The target is the urease accessory protein UreE from Alphaproteobacteria.

Target sequence: MTELPQARRLLKQGEWTGPAAGCVRLGYDERFLRRKRLETEAGDGFLVDLAETTSLDEGCAFELADGRLVEVRAAEEEVVAVTGPILRAAWHIGNRHTPCQIEADRLVIRRDHVLEEMLRGLGLTLEPRTEPFRPEGGAYGHGRTLGHDHGPAQGHGHDHPHVHVHISHKPDEDETPDADPA

Starting minibinder: SLEEIRRRLMFEDLSLDEIERMAGGIPDPEVRRAFEALLRAERAGAPPQERAERYDALQDAVERLLEQ

The two are predicted to dock like this:
């Protein structure tokens, strides 16, 4: 317990090869840290001790002091799949600086009563689901850009035919803070 | 002790209540400010990156106190 292997380095997707010795599954809230004990799926503890608070994107790997790699994977968590006129929805979600996974035919957000009510008011269909959450890098981003070429949207990223950009009457302003928290 | 608080912040999965109890016994103003900033961010539902940065700032404040 007191002599857990340390991870002082994070290798990004594309910076490492070979099989990982283990993996850690982290929900979105857990994928930002600097110093903490984590536990692999096999139950093996290790100590994260990075130079600064770092985003732990899926597909990156901790390099342990003994040379082993521990891959980061996105844990399943409670999310909401959003379908319908998603182009307008994505704009509103982005204005609130809310993490959002963007796919050709749906959006995914984490459960949020306030945001869900807003989306229902805009006519979107919401379905609760339990699945990995892989939001776009974006407005929060300190250095994540589409130039990294391995965002989840890249793998599904072509214009999916069912997206209809027919959003005819978006209210001009969402000046009011979300006044209907659930 | 302060050493134990430092270890628990790094090595244990602490609830916010546990963190409050641990840090609440420290009179140092900087540690208390870092603690209150973390609590405020958590209660406000701040983005996870901000919450992680506040947690790290609390760890740093504890480290600085130990170096005195």
């Amino acid at each position: 317990m007191t002599e857990l292997p340390q991870a002082r380095r994070l290798l990004k997707q594309g910076e490492w090869t070979g099989p990982a010795a283990g993996c850690v599954r982290l929900g979105y809230d857990e994928r930002f840290l600097r110093r903490k004990r984590l536990e692999t799926e096999a139950g093996d503890g290790f100590l994260v001790d990075l130079a600064e608070t770092t985003s732990l994107d899926e597909g990156c790997a901790f390099e342990l002091a003994d040379g082993r790699l521990v891959e980061v994977r996105a844990a399943e968590e409670e999310v909401v799949a959003v379908t319908g006129p998603i182009l307008r929805a994505a704009w509103h979600i982005g204005n609130r600086h809310t993490p959002c996974q963007i796919e050709a035919d749906r959006l995914v957000i984490r459960r949020d009563h306030v945001l869900e009510e807003m989306l229902r008011g805009l006519g979107l269909t919401l379905e609760p689901r339990t699945e990995p959450f892989r939001p776009e890098g974006g407005a929060y981003g300190h250095g994540r850009t589409l130039g990294h070429d391995h965002g989840p949207a890249q793998g599904h990223g072509h214009d999916h035919p069912h997206v209809h950009v027919h959003i005819s009457h978006k209210p001009d302003e969402d000046e009011t803070p979300d006044a209907d928290p659930a | 002790s302060l050493e134990e608080i430092r270890r628990r912040l790094m090595f244990e999965d602490l609830s916010l209540d546990e963190i409050e109890r641990m840090a609440g016994g420290i009179p140092d103003p900087e540690v208390r400010r870092a603690f209150e900033a973390l609590l405020r961010a958590e209660r406000a539902g701040a983005p996870p990156q901000e919450r992680a940065e506040r947690y790290d700032a609390l760890q740093d404040a504890v480290e600085r106190l130990l170096e005195q």

Every structure and outcome here is a model's prediction, and none has been checked by experiment.

## Mutant 1

Q to E at position 59, in the binder's fourth helix, is predicted to be damaging. Q59 rests against target R35, whereas E59 forms salt bridges with target R34 and R35. The charges look well matched, but the binder shifts and its backbone hydrogen bonds rearrange, which may offset the gain. We keep the starting design.

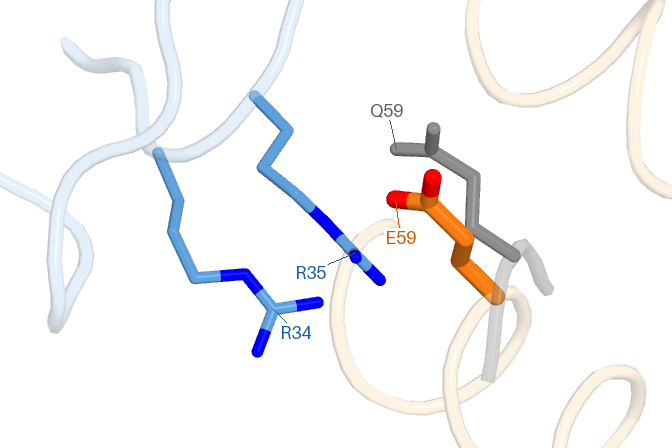
Q to E at position 59 beside target R34 and R35, with the old side chain gray, the new one orange and target residues blue. Dashes in these pictures mark polar contacts in a single prediction; the text goes by what most predictions agree on, which may be fewer bonds.

## Mutant 2

With F to D at position 11, in the first helix, computed binding goes up. F11 lies against target L47, while D11, in a shifted pose, contacts target R37. An acid plausibly suits that positive neighbor, although no salt bridge appears. This becomes the incumbent.

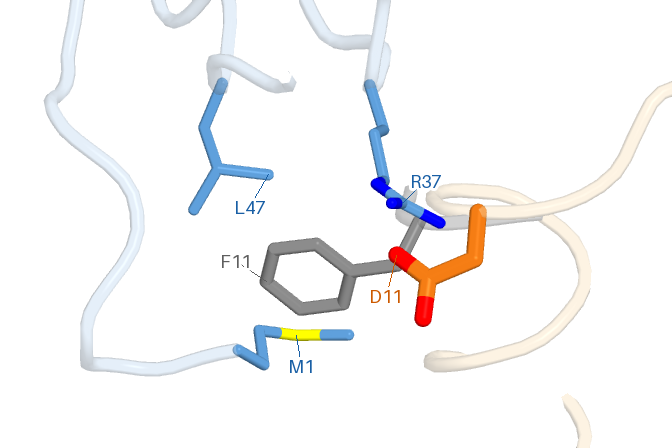
F to D at position 11, with target M1, R37 and L47.

## Mutant 3

D to E at position 60, in the fourth helix, comes out behind in the prediction. D60 pairs with target R34 and R35, but E60 keeps only R34 as the pose shifts. The longer side chain may place its charge poorly for R35, and D60 stays.

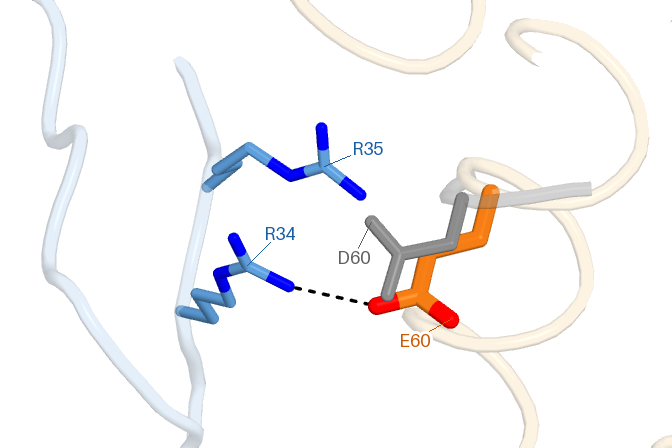
D to E at position 60, near target R34 and R35.

## Mutant 4

Combining M to W at position 10 with A to L at position 52 is computed to be very unfavorable. In the incumbent, first-helix M10 nestles against target R35, K36 and L47, and fourth-helix A52 meets target F32. The mutant cannot be placed reliably. Either larger side chain could crowd the interface, and we keep neither.

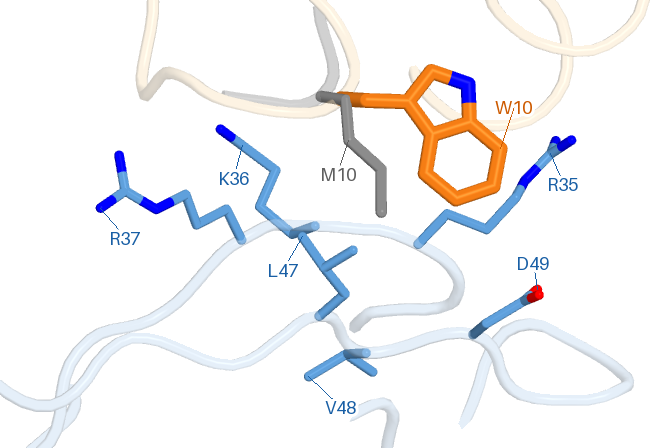
M to W at position 10, laid onto the earlier design's pose, with target R35, K36, R37 and L47.

## Mutant 5

A to P at position 52 is predicted to bind far worse. The alanine sits against target F32, and with proline no dependable binding arrangement emerges. Proline lacks the backbone hydrogen that a helix uses for bonding, so it probably distorts this stretch. A52 remains.

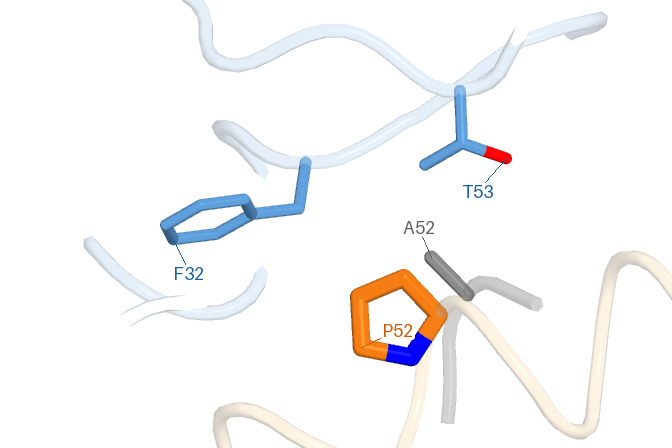
A to P at position 52, with target F32 and T53.

## Mutant 6

Computed binding goes down with R to Q at position 51, in the fourth helix. R51 forms a salt bridge with target D29, despite lying near the like-charged target R110. Neutral Q51 only grazes target H169, in a different pose. The bridge may help orient the binder, and we retain the arginine.

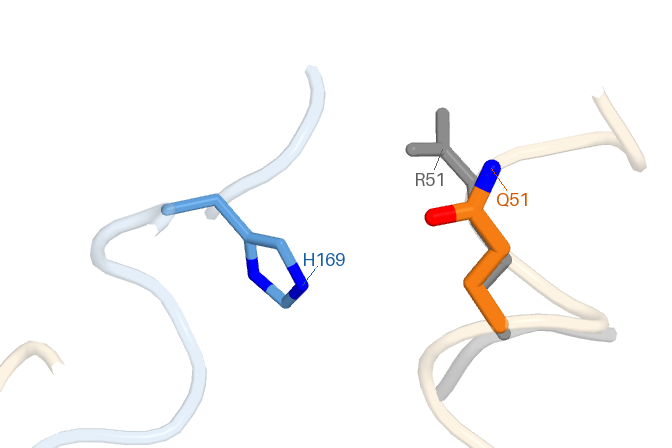
R to Q at position 51 near target H169, with the old binder laid onto the new pose.

## Mutant 7

R to L at position 51 plus E to M at position 53, both in the fourth helix, is predicted to be damaging. L51 makes no lasting target contact, while M53 touches target T53 as E53 does. The pose shifts, bringing binder D13 near the like-charged target E30. Losing the bridge to target D29 is again a plausible cause, though not isolated here. The incumbent stands.

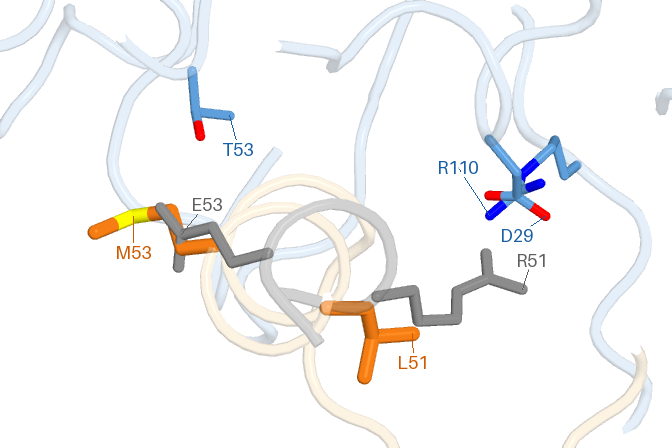
E to M at position 53 and R to L at position 51, with target D29, T53 and R110.

## Mutant 8

Together, L to I at position 2 and Q to M at position 49 are predicted to be advantageous. First-helix position 2 has no persistent target contact either way. In the fourth helix, Q49 touches target F32, while M49 extends over target T53, T54 and S55 as well. Broader packing by a flexible, nonpolar side chain is the likelier explanation, though the swaps come as a pair. Both enter the incumbent.

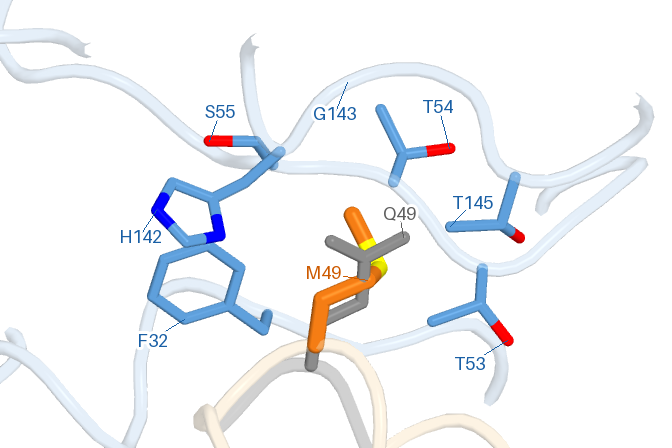
Q to M at position 49, with target residues including F32, T53, T54 and S55.

## Mutant 9

E to K at position 12, in the loop after the first helix, is computed to be unfavorable. The backbone hydrogen bond between E12 and target K36 gives way to simple contact. K36 also loses hydrogen bonds with the backbone of binder L9 and M10, and its salt bridge with binder D13. Repulsion between the lysines may contribute, and the swap is dropped.

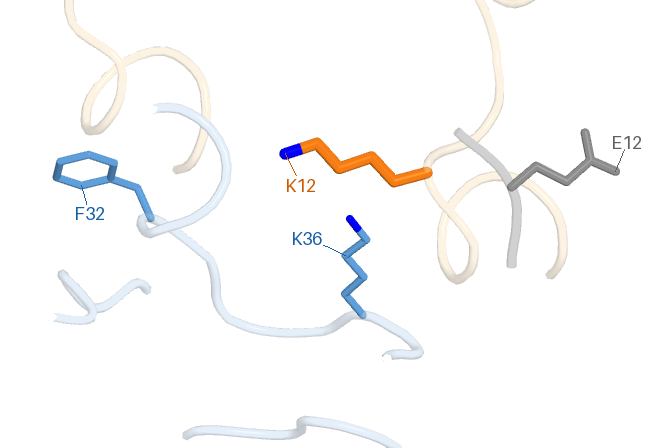
E to K at position 12 near target F32 and K36, with the old binder laid onto the new pose.

## Mutant 10

D to V at position 11, M to Q at position 49 and Q to E at position 59 together come out far behind in the prediction. The incumbent uses these positions to touch target R37, the patch around F32, and R35, respectively. The mutant has no trustworthy pose, so contacts cannot apportion the blame. We discard all three swaps.

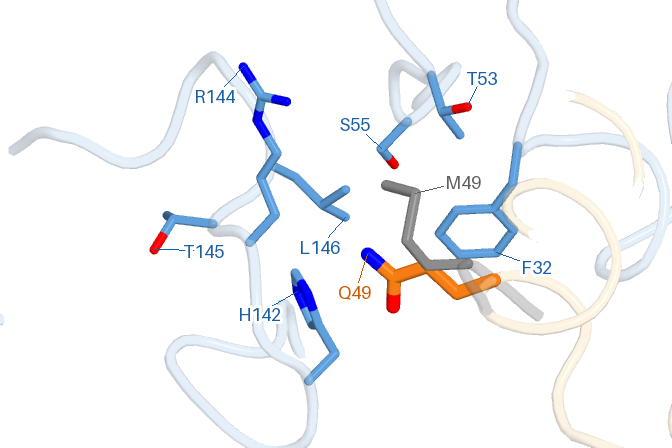
M to Q at position 49, with target residues including F32, T53 and S55.

## Mutant 11

With E to Q at position 12, I to V at position 26 and D to S at position 56, the binder is predicted to bind better. Q12 hydrogen-bonds to the backbone of target R35 and leans on K36. In the fourth helix, S56 replaces salt bridges to target R34 and R35 with hydrogen bonds, while loop position 26 still has no stable target contact.

As the pose shifts, binder Q59 also bonds to the R35 backbone. Binder L9, M10 and D13 lose the same K36 links as in mutant 9, so those look dispensable. Well-placed neutral groups may suit this site, but no single swap can take the credit. All three are carried forward.

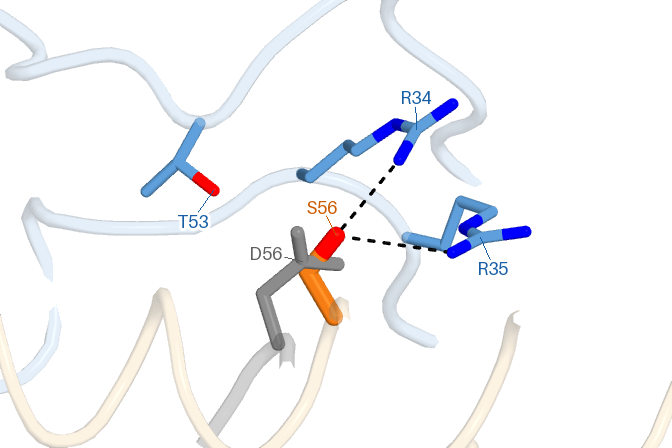
D to S at position 56, with target R34, R35 and T53.

## Mutant 12

G to F at position 45 with P to F at position 48 is predicted to be severely damaging. Loop position 45 stays clear of lasting target contact. In the fourth helix, F48 meets target Y28, D29 and F32 just as P48 does, but the pose is different. Perhaps glycine and proline shape the turn into this helix. Both stay.

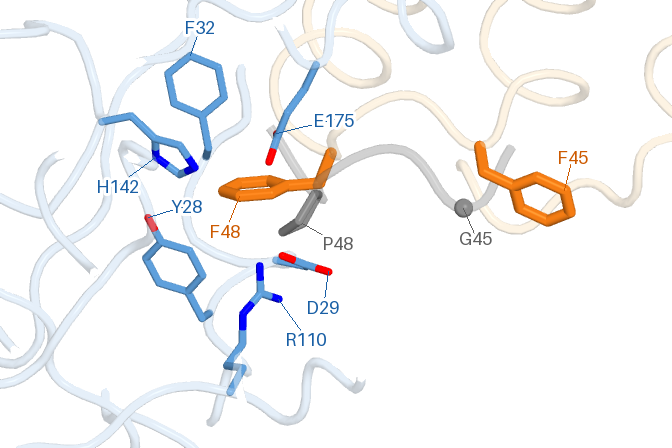
P to F at position 48 and G to F at position 45, with target residues including Y28, D29 and F32.

## Mutant 13

For M to F at position 10 with Q to K at position 12, computed binding goes down. F10 preserves methionine's contacts, including the backbone pairing with target R37. In a shifted pose, K12 bonds through its backbone to target K36 but lacks glutamine's bond to R35. That loss, or the added positive charge, may be responsible. Neither swap is kept.

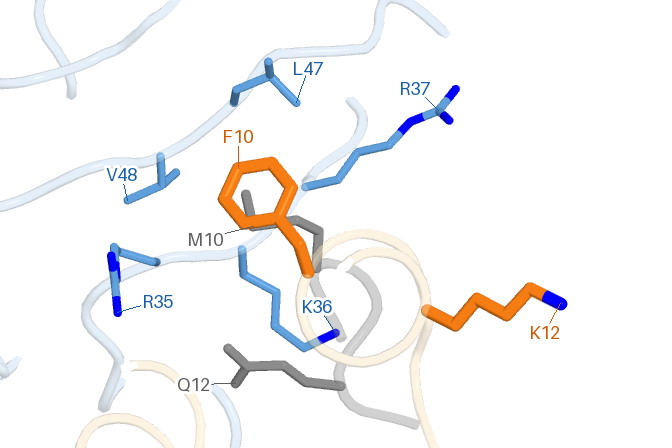
M to F at position 10 and Q to K at position 12, with target R35, K36, R37, L47 and V48.

## Mutant 14

D to N at position 60 is predicted to be tolerated, with essentially no change. Salt bridges to target R34 and R35 become a hydrogen bond to R35, and the shifted pose brings binder M49 against target S55. Alongside mutant 3, this suggests that a short side chain engaging R35 matters more than charge. The incumbent keeps D60.

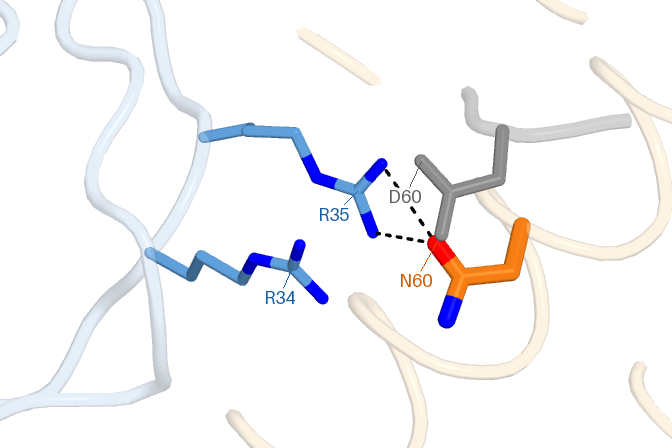
D to N at position 60, beside target R34 and R35.

## Mutant 15

M to E at position 10, Q to D at position 12 and P to M at position 48 are jointly computed to be unfavorable. E10 gains salt bridges with target R35 and R37 but gives up methionine's packing. D12 moves to target L38, and M48 retains proline's partners. With the pose shifted, binder S56, Q59 and D60 each lose an interaction with target R35, which may outweigh the new bridges. The incumbent is unchanged.

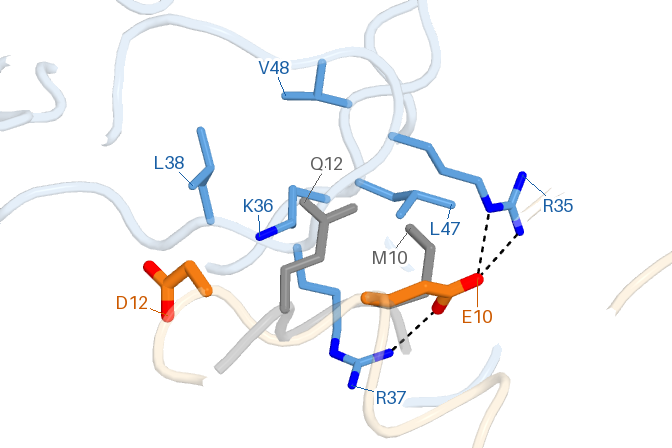
M to E at position 10 and Q to D at position 12, with target R35, K36, R37, L38, L47 and V48.

## Mutant 16

Q to N at position 12, G to V at position 45 and P to K at position 48 yield a mutant predicted to bind much worse. The shorter N12 touches target K36 but misses the R35 backbone. V45 has no regular target partner, and K48 keeps target D29 and F32 but loses Y28 as the pose shifts. Both contact losses could matter, as could a disturbed turn, and we keep none of these swaps.

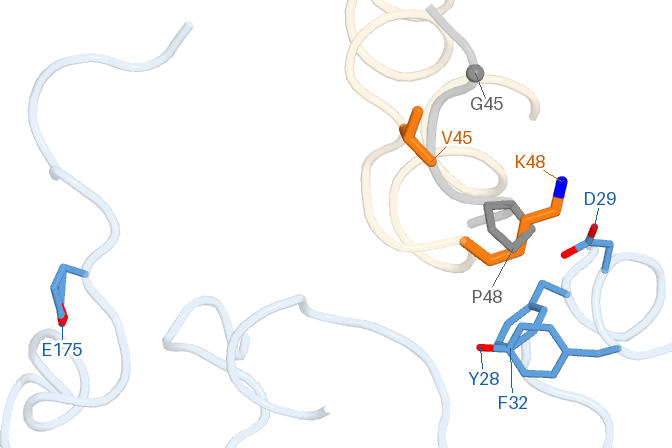
P to K at position 48 and G to V at position 45, with target Y28, D29, F32 and E175.

## What the target wants

The best design is mutant 11, which has a confidently modelled interface and is predicted to bind far better than the start. It carries I2, D11, Q12, V26, M49 and S56.

Final sequence: SIEEIRRRLMDQDLSLDEIERMAGGVPDPEVRRAFEALLRAERAGAPPMERAERYSALQDAVERLLEQ

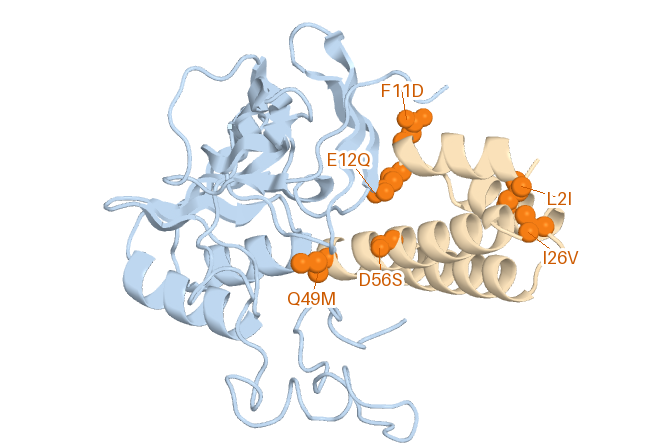
The whole final complex, with the target pale blue, the binder pale orange and side chains that differ from the start as orange spheres.

Around target R34 to R37, the predictions favor well-placed polar groups: binder Q12 and Q59 bonding to the R35 backbone, S56 bonding to both R34 and R35, and a short D or N at position 60. Binder M10 adds flexible packing against target R35, K36 and L47, and pairs its backbone with R37. At position 11, aspartate is preferred to phenylalanine.

Around target F32, they favor nonpolar contact from binder P48, M49 and a small A52, with binder E53 against target T53. Binder G45 and R51 also seem worth keeping, although neither is among the final modelled contacts.

The predictions argue against lysine at binder position 12, glutamate at 59 or 60, and proline at 52. They also disfavor replacing M10 or P48, though those swaps always come with others. Above all, they caution against adding an acid merely because the target offers an arginine, since a new salt bridge can accompany weaker computed binding.